Client: What surface does the binder cover? The target is a polymerase nucleotidyl transferase domain-containing protein from Candidatus Uhrbacteria, possibly just one domain of it, and the binder is a nanobody.

Target: MTINEIRNRTKPVFAVNNVTFAGVFGSVARGEGTPSSDIDLLVALRGRRSLLDLIRLQRELEEVLQHRVDLIPIDSLHPRVKPQAMAELCDIYGQRPAL

Starting nanobody: QVQLQESGGGLVMTGGSLRLSCAVSGRTFSIKVMAWFRQAPGKEREFVSGMSWRMRLTYSADSVKDRFTISRDKTKNTVYLQMNSLKPEDTAVYYCAAGKIRLFIFPLTPEDIDYWGQGTQVTVSS

A model of the two together, with the target as the first chain:
């Protein structure tokens, strides 16, 4: 599955779920993905979110992508990890938050 | 369903190096993070270094970040801890650890861990 396919399929889901930014990283972002590869997504959301909200978003993304999705909120990353993540990231939705 | 087996511990002089290995077997598709913890005598088990299983993200505790490096060999399903410039305070039992947590957090705590190895002793002499 290509980055453009991911971008197109996920856009409606992000739009209705208060997502302000999303990017792909891992093997798919490097162009090394296989048909069975999980899709690793980093997201920023507006407002408060519960664990249940994140689980629902992950499941909606898995439905439109037909792949397992690892959904990582940017706010859950340690400040020393964020630069590594952003350096590997391929943007698919919205605008990058300030570091 | 996941088995972790450490190796590579031993006795080393101050300033020396060791490379710990952790063989990972079983149902590894459920693993999201791998880490090394250590426990010195009379102390609680503490986080040393961690990595995301399928991503290139790593994080090491401040006390070791310039000296220890976690890495993975994809072909052997093995996680490594390269320990350089060893000090006597690094003496501890080192544990390989694996977690299935959905949210990516560093540093990890023991509560984040679902599977533990048996531990390997590292002793740094002066």
């Amino acid at each position: 599955m290509t980055i453009n396919e991911i971008r197109n399929r996920t856009k409606p889901v992000f739009a209705v779920n208060n997502v302000t930014f999303a990017g792909v990283f891992g093997s798919v972002a490097r162009g090394e993905g296989t048909p069975s590869s999980d899709i690793d997504l980093l997201v920023a959301l507006r407002g408060r979110r519960s664990l249940l909200d994140l689980i629902r978003l992950q499941r909606e993304l898995e439905e439109v992508l037909q792949h397992r999705v690892d959904l990582i909120p940017i706010d859950s990353l340690h400040p020393r990890v964020k630069p590594q993540a952003m350096a590997e990231l391929c943007d698919i939705y919205g605008q990058r938050p300030a570091l | 369903q996941v088995q972790l087996q450490e190796s590579g511990g031993g006795l080393v002089m101050t300033g020396g190096s060791l490379r710990l290995s952790c063989a990972v077997s079983g149902r590894t598709f459920s693993i999201k993070v791998m880490a090394w913890f250590r426990q010195a005598p009379g102390k609680e088990r503490e986080f040393v270094s961690g990595m995301s299983w399928r991503m290139r993200l790593t994080y090491s505790a401040d006390s070791v970040k310039d000296r220890f490096t976690i890495s993975r060999d994809k072909t052997k399903n093995t996680v490594y801890l390269q320990m350089n410039s060893l000090k006597p305070e690094d003496t501890a039992v080192y544990y390989c650890a694996a977690g299935k947590i959905r949210l990516f957090i560093f540093p990890l705590t023991p509560e984040d861990i679902d599977y533990w190895g048996q531990g390997t002793q590292v002793t740094v002499s002066s």

Consultant: It covers an acidic cluster on the target (Asp38, Asp40, Asp70), hydrophobic residues including Phe25, Ile72 and Val81, and a polar stretch with His78, Arg80 and Gln84. The binder meets these mainly through CDR2 and CDR3, with numbering sequential along each chain. Every structure and binding effect discussed here is predicted by computation, not measured.

Client: Each step changes the binder's baseline, the best design so far. Is Arg54→Lys/Arg102→Tyr/Phe106→Ser worse at binding than the start?

Consultant: Yes, it is predicted to be worse, and it has no reliable pose. In the baseline, Arg54 of CDR2 forms salt bridges with the target's Asp38, Asp40 and Asp70. Lysine keeps the charge but may not span the cluster as arginine's broad tip does. In CDR3, Phe106 rests on the target's Val81 and Arg102 hardly reaches the surface.

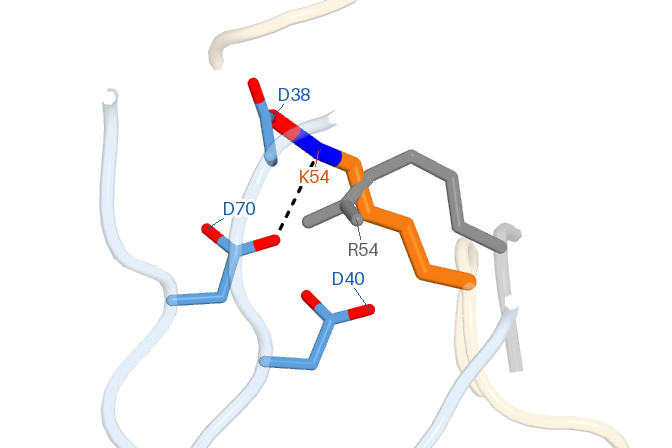
Arg54→Lys beside the target's Asp38, Asp40 and Asp70, with the old side chain gray, the new one orange and target residues blue. These views use one predicted model apiece and draw its polar contacts as dashes; only those that persist from model to model count as bonds in the text.

Client: Does Arg54→Tyr/Thr58→Ile/Phe106→Val leave binding increased, decreased or unchanged?

Consultant: Decreased, in the prediction. No dependable pose emerges, so I can only reason from the old contacts. Tyrosine has no positive charge for the aspartates, and valine offers less surface to the target's Val81. Thr58 bonds to the target's Gln84 through a backbone hydrogen bond, which isoleucine could in principle keep.

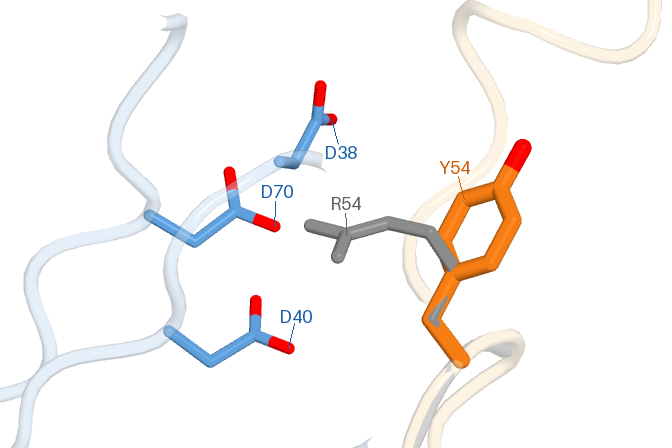
Arg54→Tyr laid onto the baseline pose, near the target's Asp38, Asp40 and Asp70.

Client: Is Phe104→Ile/Ile105→Leu/Phe106→Leu expected to increase affinity?

Consultant: No, a decrease is expected, with the binder's placement uncertain. In the baseline, Phe104 lies against the target's Ile72 and Leu77, Ile105 grazes its Ser76, and Phe106 meets its Val81. All the replacements are hydrophobic, so shape may matter in this part of CDR3.

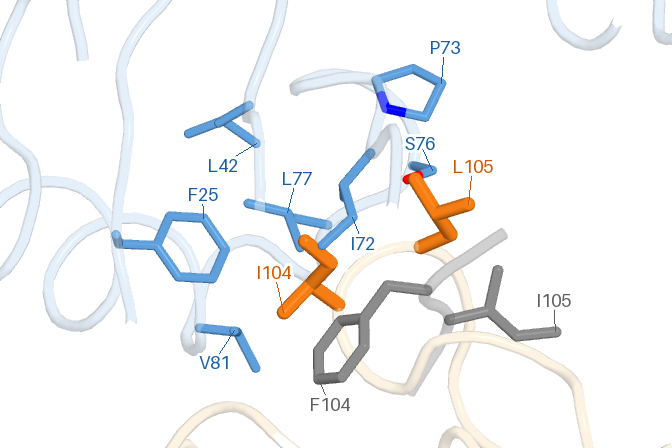
Phe104→Ile/Ile105→Leu laid onto the baseline pose, near the target's Ile72, Ser76, Leu77 and Val81.

Client: How would you characterise Leu57→Glu/Phe104→Tyr?

Consultant: Binding is predicted to be impaired, and the complex is poorly defined. Leu57 nestles against Val81, Gln84 and Ala85 on a target helix, a largely nonpolar spot where burying glutamate would probably be costly. Tyrosine also adds a hydroxyl near the target's Ile72 and Leu77. Either change could be responsible.

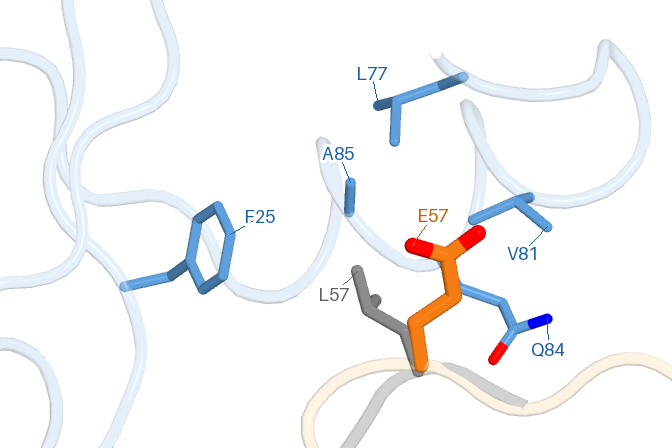
Leu57→Glu laid onto the baseline pose, near the target's Val81, Gln84 and Ala85.

Client: Compared with the baseline, does Arg54→Asn/Tyr59→Val improve binding?

Consultant: No, predicted binding declines, and no trustworthy pose remains. Asparagine is short and neutral, so it cannot replace the salt bridges. Tyr59 lies against the target's His78, Arg80 and Val81 and hydrogen-bonds to His78, whereas valine has neither its ring nor its hydroxyl.

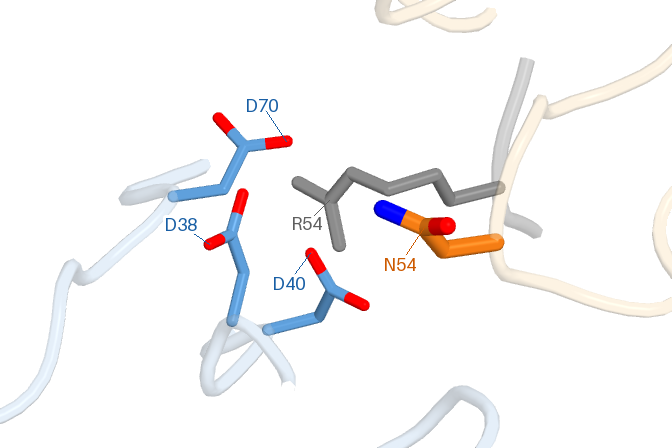
Arg54→Asn beside the target's Asp38, Asp40 and Asp70.

Client: After Arg54→Val/Ile105→Pro, how well does the nanobody bind?

Consultant: Probably less well, according to a prediction that cannot place it firmly. Valine leaves the target's aspartates without the charge of Arg54. Ile105 contributes little contact, but proline restricts the backbone and removes its amide hydrogen, which could disturb CDR3.

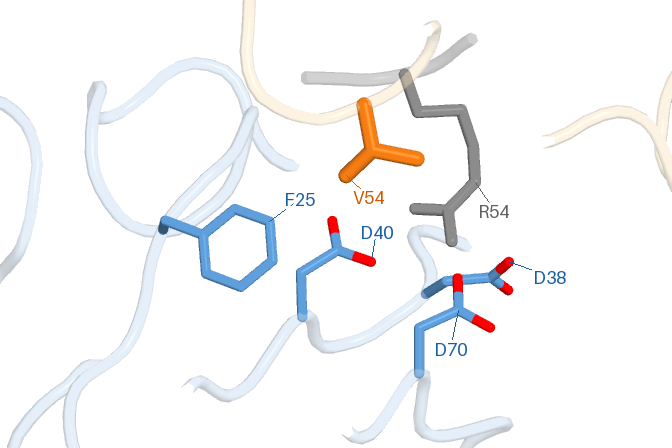
Arg54→Val near the target's Phe25, Asp38, Asp40 and Asp70.

Client: Is Met55→Thr/Ile105→Leu worse than the baseline?

Consultant: No, their predicted binding is comparable, so the baseline stays. Met55 touches the target's Phe25, Asp40 and Ile72, and the shorter threonine keeps Phe25 and Asp40. Leu105 loses the faint contact with the target's Ser76, while Arg54 settles against Asp40. Apparently the reach from position 55 to Ile72 is dispensable.

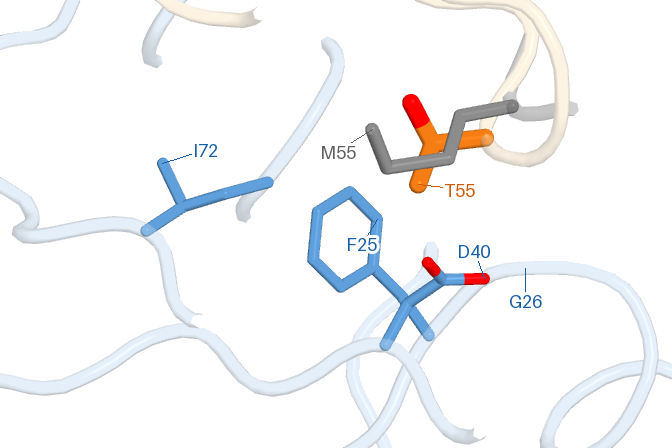
Met55→Thr beside the target's Phe25, Asp40 and Ile72.

Client: How would you classify the effect of Arg54→Lys/Phe104→Val/Pro107→Ala?

Consultant: Predicted binding is decreased, with no convincing pose. Lysine again may fit the acidic cluster poorly, and valine has less bulk for the target's Ile72 and Leu77. Pro107 only brushes the target's His78, though its rigidity may help shape CDR3.

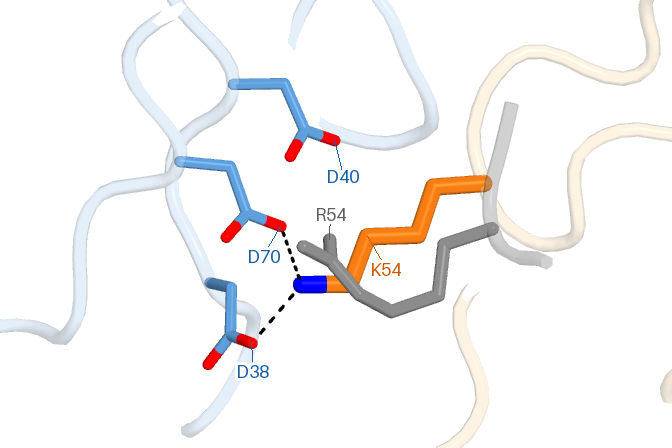
Arg54→Lys facing the target's Asp38, Asp40 and Asp70.

Client: Should Arg102→Trp/Pro110→Glu raise affinity?

Consultant: Yes, an increase is expected, and this becomes the baseline. The contacts don't explain it. Arg102 only skims the target's Gln58 and Leu71, neither new residue touches the target consistently, and the binder's Phe104 loses its packing with the target's Leu77. An indirect effect on CDR3 is possible.

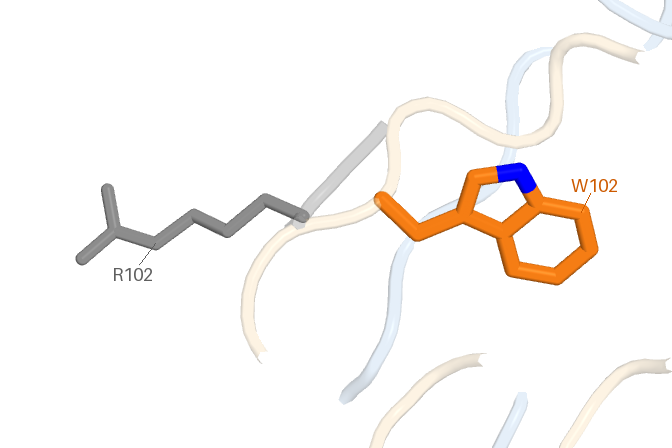
Arg102→Trp with the old binder laid onto the new pose, and no target residue close enough to be drawn.

Client: What is the outcome of Thr58→Ser/Phe104→Arg/Glu111→Asp?

Consultant: Impaired binding is predicted, and the pose is unreliable. Phe104 still rests on the target's Ile72 in the baseline, and arginine would bring a charge to that hydrophobic spot. The other changes look milder, since serine could keep the backbone bond to the target's Gln84 and Glu111 has no lasting contact.

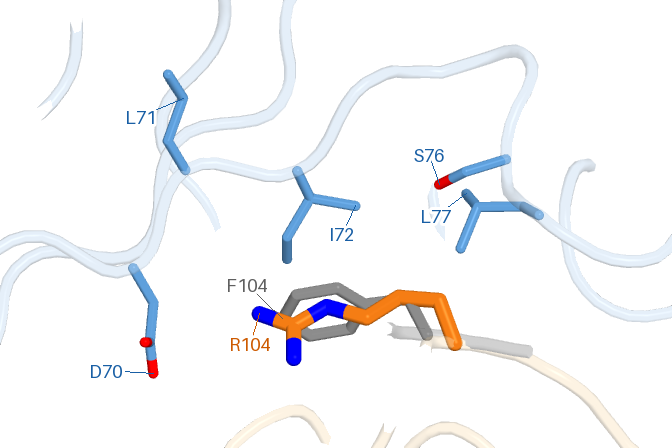
Phe104→Arg near the target's Asp70, Ile72, Ser76 and Leu77.

Client: Does Phe29→Ser/Arg56→Lys/Tyr59→Gly improve on the baseline?

Consultant: No, predicted binding declines sharply, leaving no credible pose. Glycine removes the ring that lies along the target's His78, Arg80 and Val81, and the hydroxyl, with Tyr59 now hydrogen-bonded to Arg80. That is a plausible cause. However, Lys56 also keeps a like charge by the target's Arg30, and Phe29, which just grazes the target's Arg68, may support CDR1.

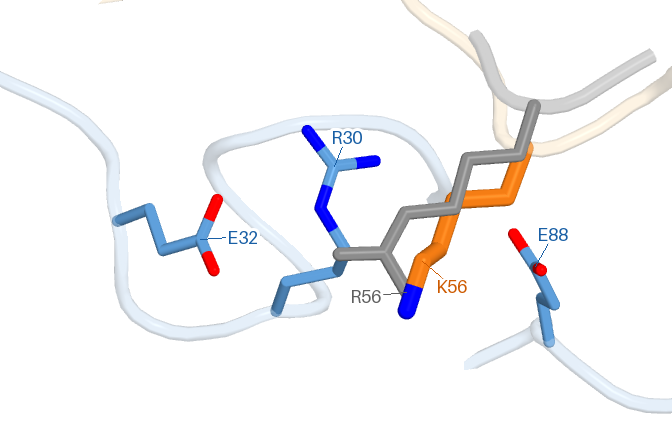
Arg56→Lys near the target's Arg30, Glu32 and Glu88.

Client: How well does it bind after Trp102→Arg/Ile105→Thr/Phe106→Gly?

Consultant: Probably far better, by the prediction, and this is the new baseline. Where Ile105 only grazed the target's Ser76, Thr105 sits against Ser76 and Leu77 and makes a backbone-to-backbone hydrogen bond with its His78. Gly106 gives up the packing on Val81, and the restored Arg102 has no persistent contact.

Elsewhere, the binder's Leu103 gains the target's Asp70 and Ile72 as Phe104 eases off Ile72, and Arg56 gains a backbone hydrogen bond to the target's Glu88. Glycine's flexibility may let CDR3 settle closer, but no single change can take the credit.

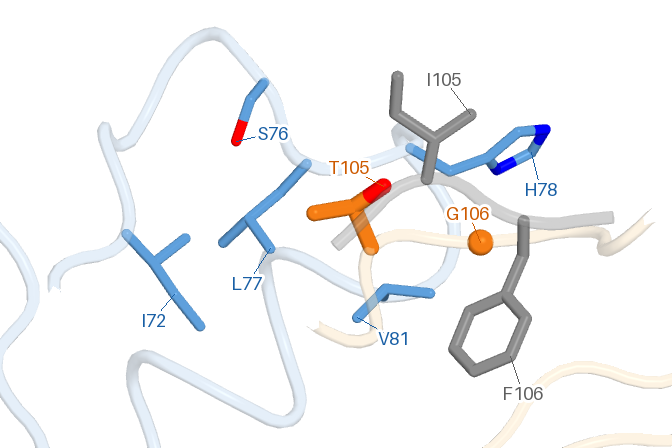
Ile105→Thr/Phe106→Gly near the target's Ser76, Leu77, His78 and Val81.

Client: Is Arg54→Phe/Leu57→Ile/Tyr59→Ile worse at binding?

Consultant: Yes, far worse in the prediction, with no settled pose. Phenylalanine cannot form the salt bridges, and Ile59 cannot reproduce the tyrosine's hydrogen bond to the target's Arg80. Ile57 stays hydrophobic, but branches nearer the backbone and may fit the target's helix differently.

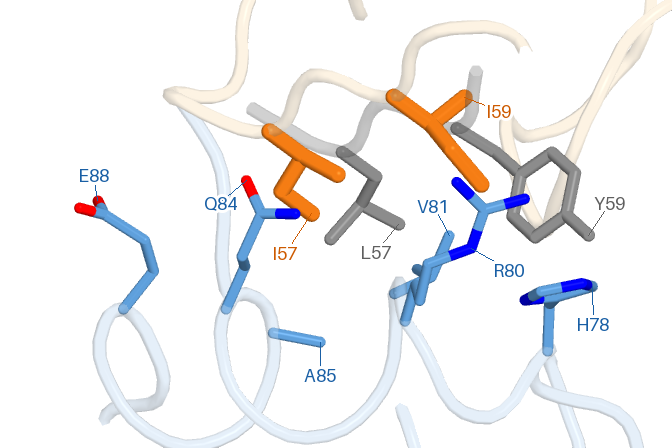
Leu57→Ile/Tyr59→Ile near the target's His78, Arg80, Val81, Gln84 and Ala85.

Client: With Arg54→Asn/Met55→Trp/Leu57→Ile, does binding go up, go down or hold?

Consultant: It is predicted to go down a long way, and the binder's position is unresolved. The charge facing the aspartates is gone again. Tryptophan may also crowd the space Met55 fills by the target's Phe25 and Ile72, and Ile57 reshapes the contact with its Val81 and Ala85.

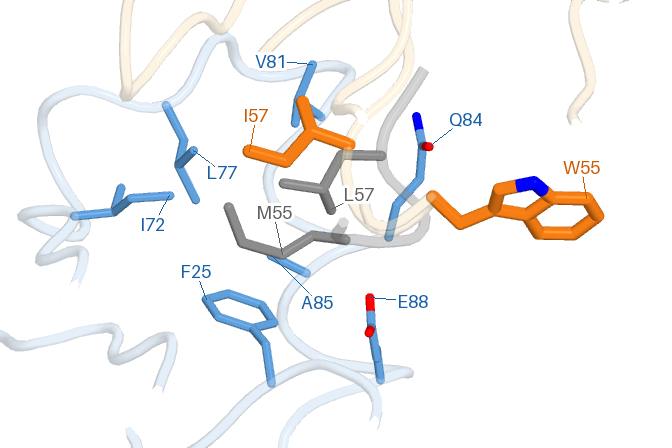
Met55→Trp/Leu57→Ile laid onto the baseline pose, near the target's Phe25, Ile72, Val81 and Ala85.

Client: Is Met55→Leu/Thr58→Ile expected to increase affinity?

Consultant: No, little change is expected, and the baseline stands. Like threonine earlier, Leu55 keeps the target's Phe25 and Asp40 but misses Ile72. Ile58 retains the backbone bond to the target's Gln84 while losing the side-chain hydrogen bond that Thr58 makes in this baseline. Arg56 trades its backbone bond to the target's Glu88 for a salt bridge.

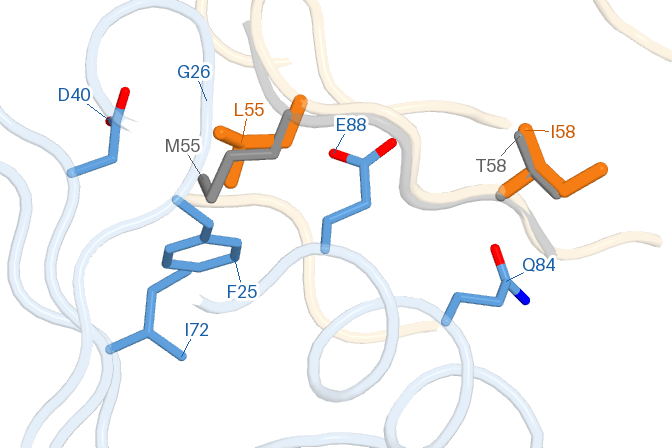
Met55→Leu/Thr58→Ile near the target's Phe25, Asp40, Ile72 and Gln84.

Client: How would you describe binding with Thr58→Val/Phe104→Gln?

Consultant: Greatly impaired, as modelled. Val58 keeps only the backbone bond to the target's Gln84. Phe104 lightly touches the target's Ile72, Leu77 and Val81, whereas Gln104 holds no stable contact. Arg56 also loses its packing on the target's Arg30 and its bond to Glu88, and Leu103 leaves the target's Asp70. Since isoleucine is tolerated at 58, losing Phe104 seems the likelier cause, perhaps because its ring supports the loop.

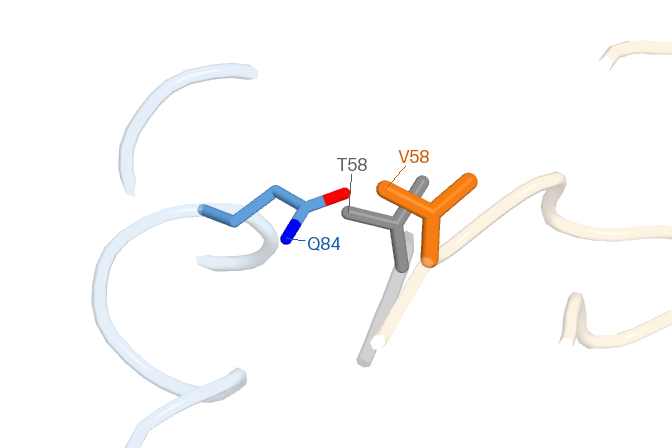
Thr58→Val beside the target's Gln84.

Client: Does Arg54→Tyr/Leu57→Gln bind better than the baseline?

Consultant: No, predicted binding falls steeply, and no pose can be trusted. Tyrosine forfeits the salt bridges, while glutamine puts a polar amide where leucine meets the target's Val81 and Ala85. Both are plausible liabilities.

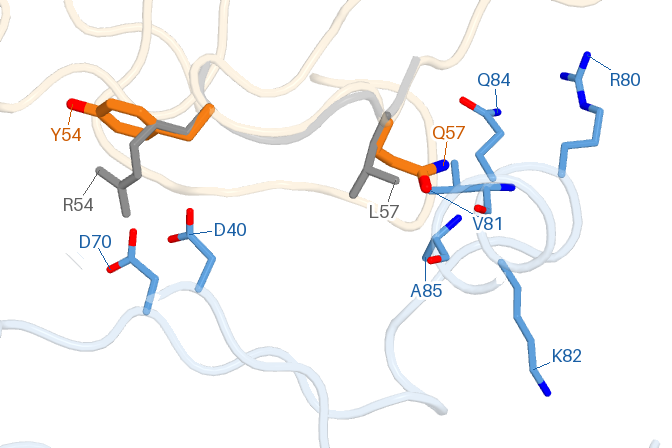
Arg54→Tyr/Leu57→Gln laid onto the baseline pose, near the target's Asp40, Asp70, Val81, Gln84 and Ala85.

Client: Which design is best overall?

Consultant: The one carrying Ile105→Thr/Phe106→Gly/Pro110→Glu, with position 102 back to arginine. It is predicted to bind far better than the start, and its modelled interface is confident.

Final nanobody: QVQLQESGGGLVMTGGSLRLSCAVSGRTFSIKVMAWFRQAPGKEREFVSGMSWRMRLTYSADSVKDRFTISRDKTKNTVYLQMNSLKPEDTAVYYCAAGKIRLFTGPLTEEDIDYWGQGTQVTVSS

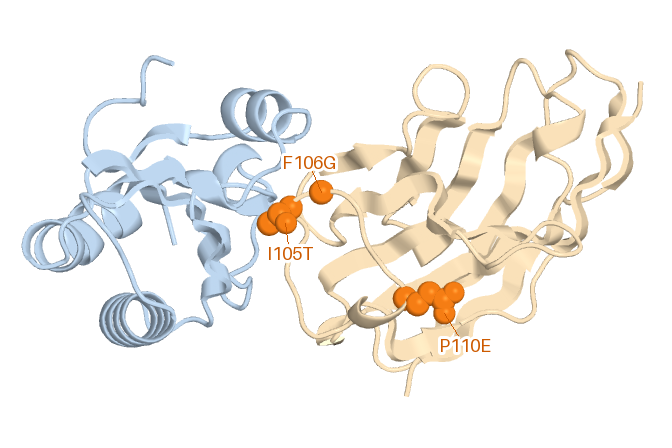
The whole final complex, with the target pale blue, the binder pale orange and side chains that differ from the start as orange spheres.

Client: So what does this target want from a binder?

Consultant: The predictions favor arginine at binder position 54 for the target's acidic cluster, with Lys32 also pairing with Asp70. They favor leucine at 57 against the target's Val81 and Ala85, and tyrosine at 59 along its His78 and Arg80, where the binder's Ser60 and Asp62 also engage Arg80. Every variant replacing Arg54, Leu57 or Tyr59 fares worse, though none changes one of them alone.

In CDR3, they favor Leu103 against the target's Ile72, phenylalanine at 104, and threonine at 105 together with glycine at 106, where the backbone meets the target's His78. Glu110 comes along without an evident contact. There is some freedom at 55, which accepts threonine or leucine, and at 58, which accepts isoleucine with its backbone bond to the target's Gln84 intact.

The predictions argue against replacing Arg54 even with lysine, putting polar or charged side chains at 57 or 104, and removing the ring at 59.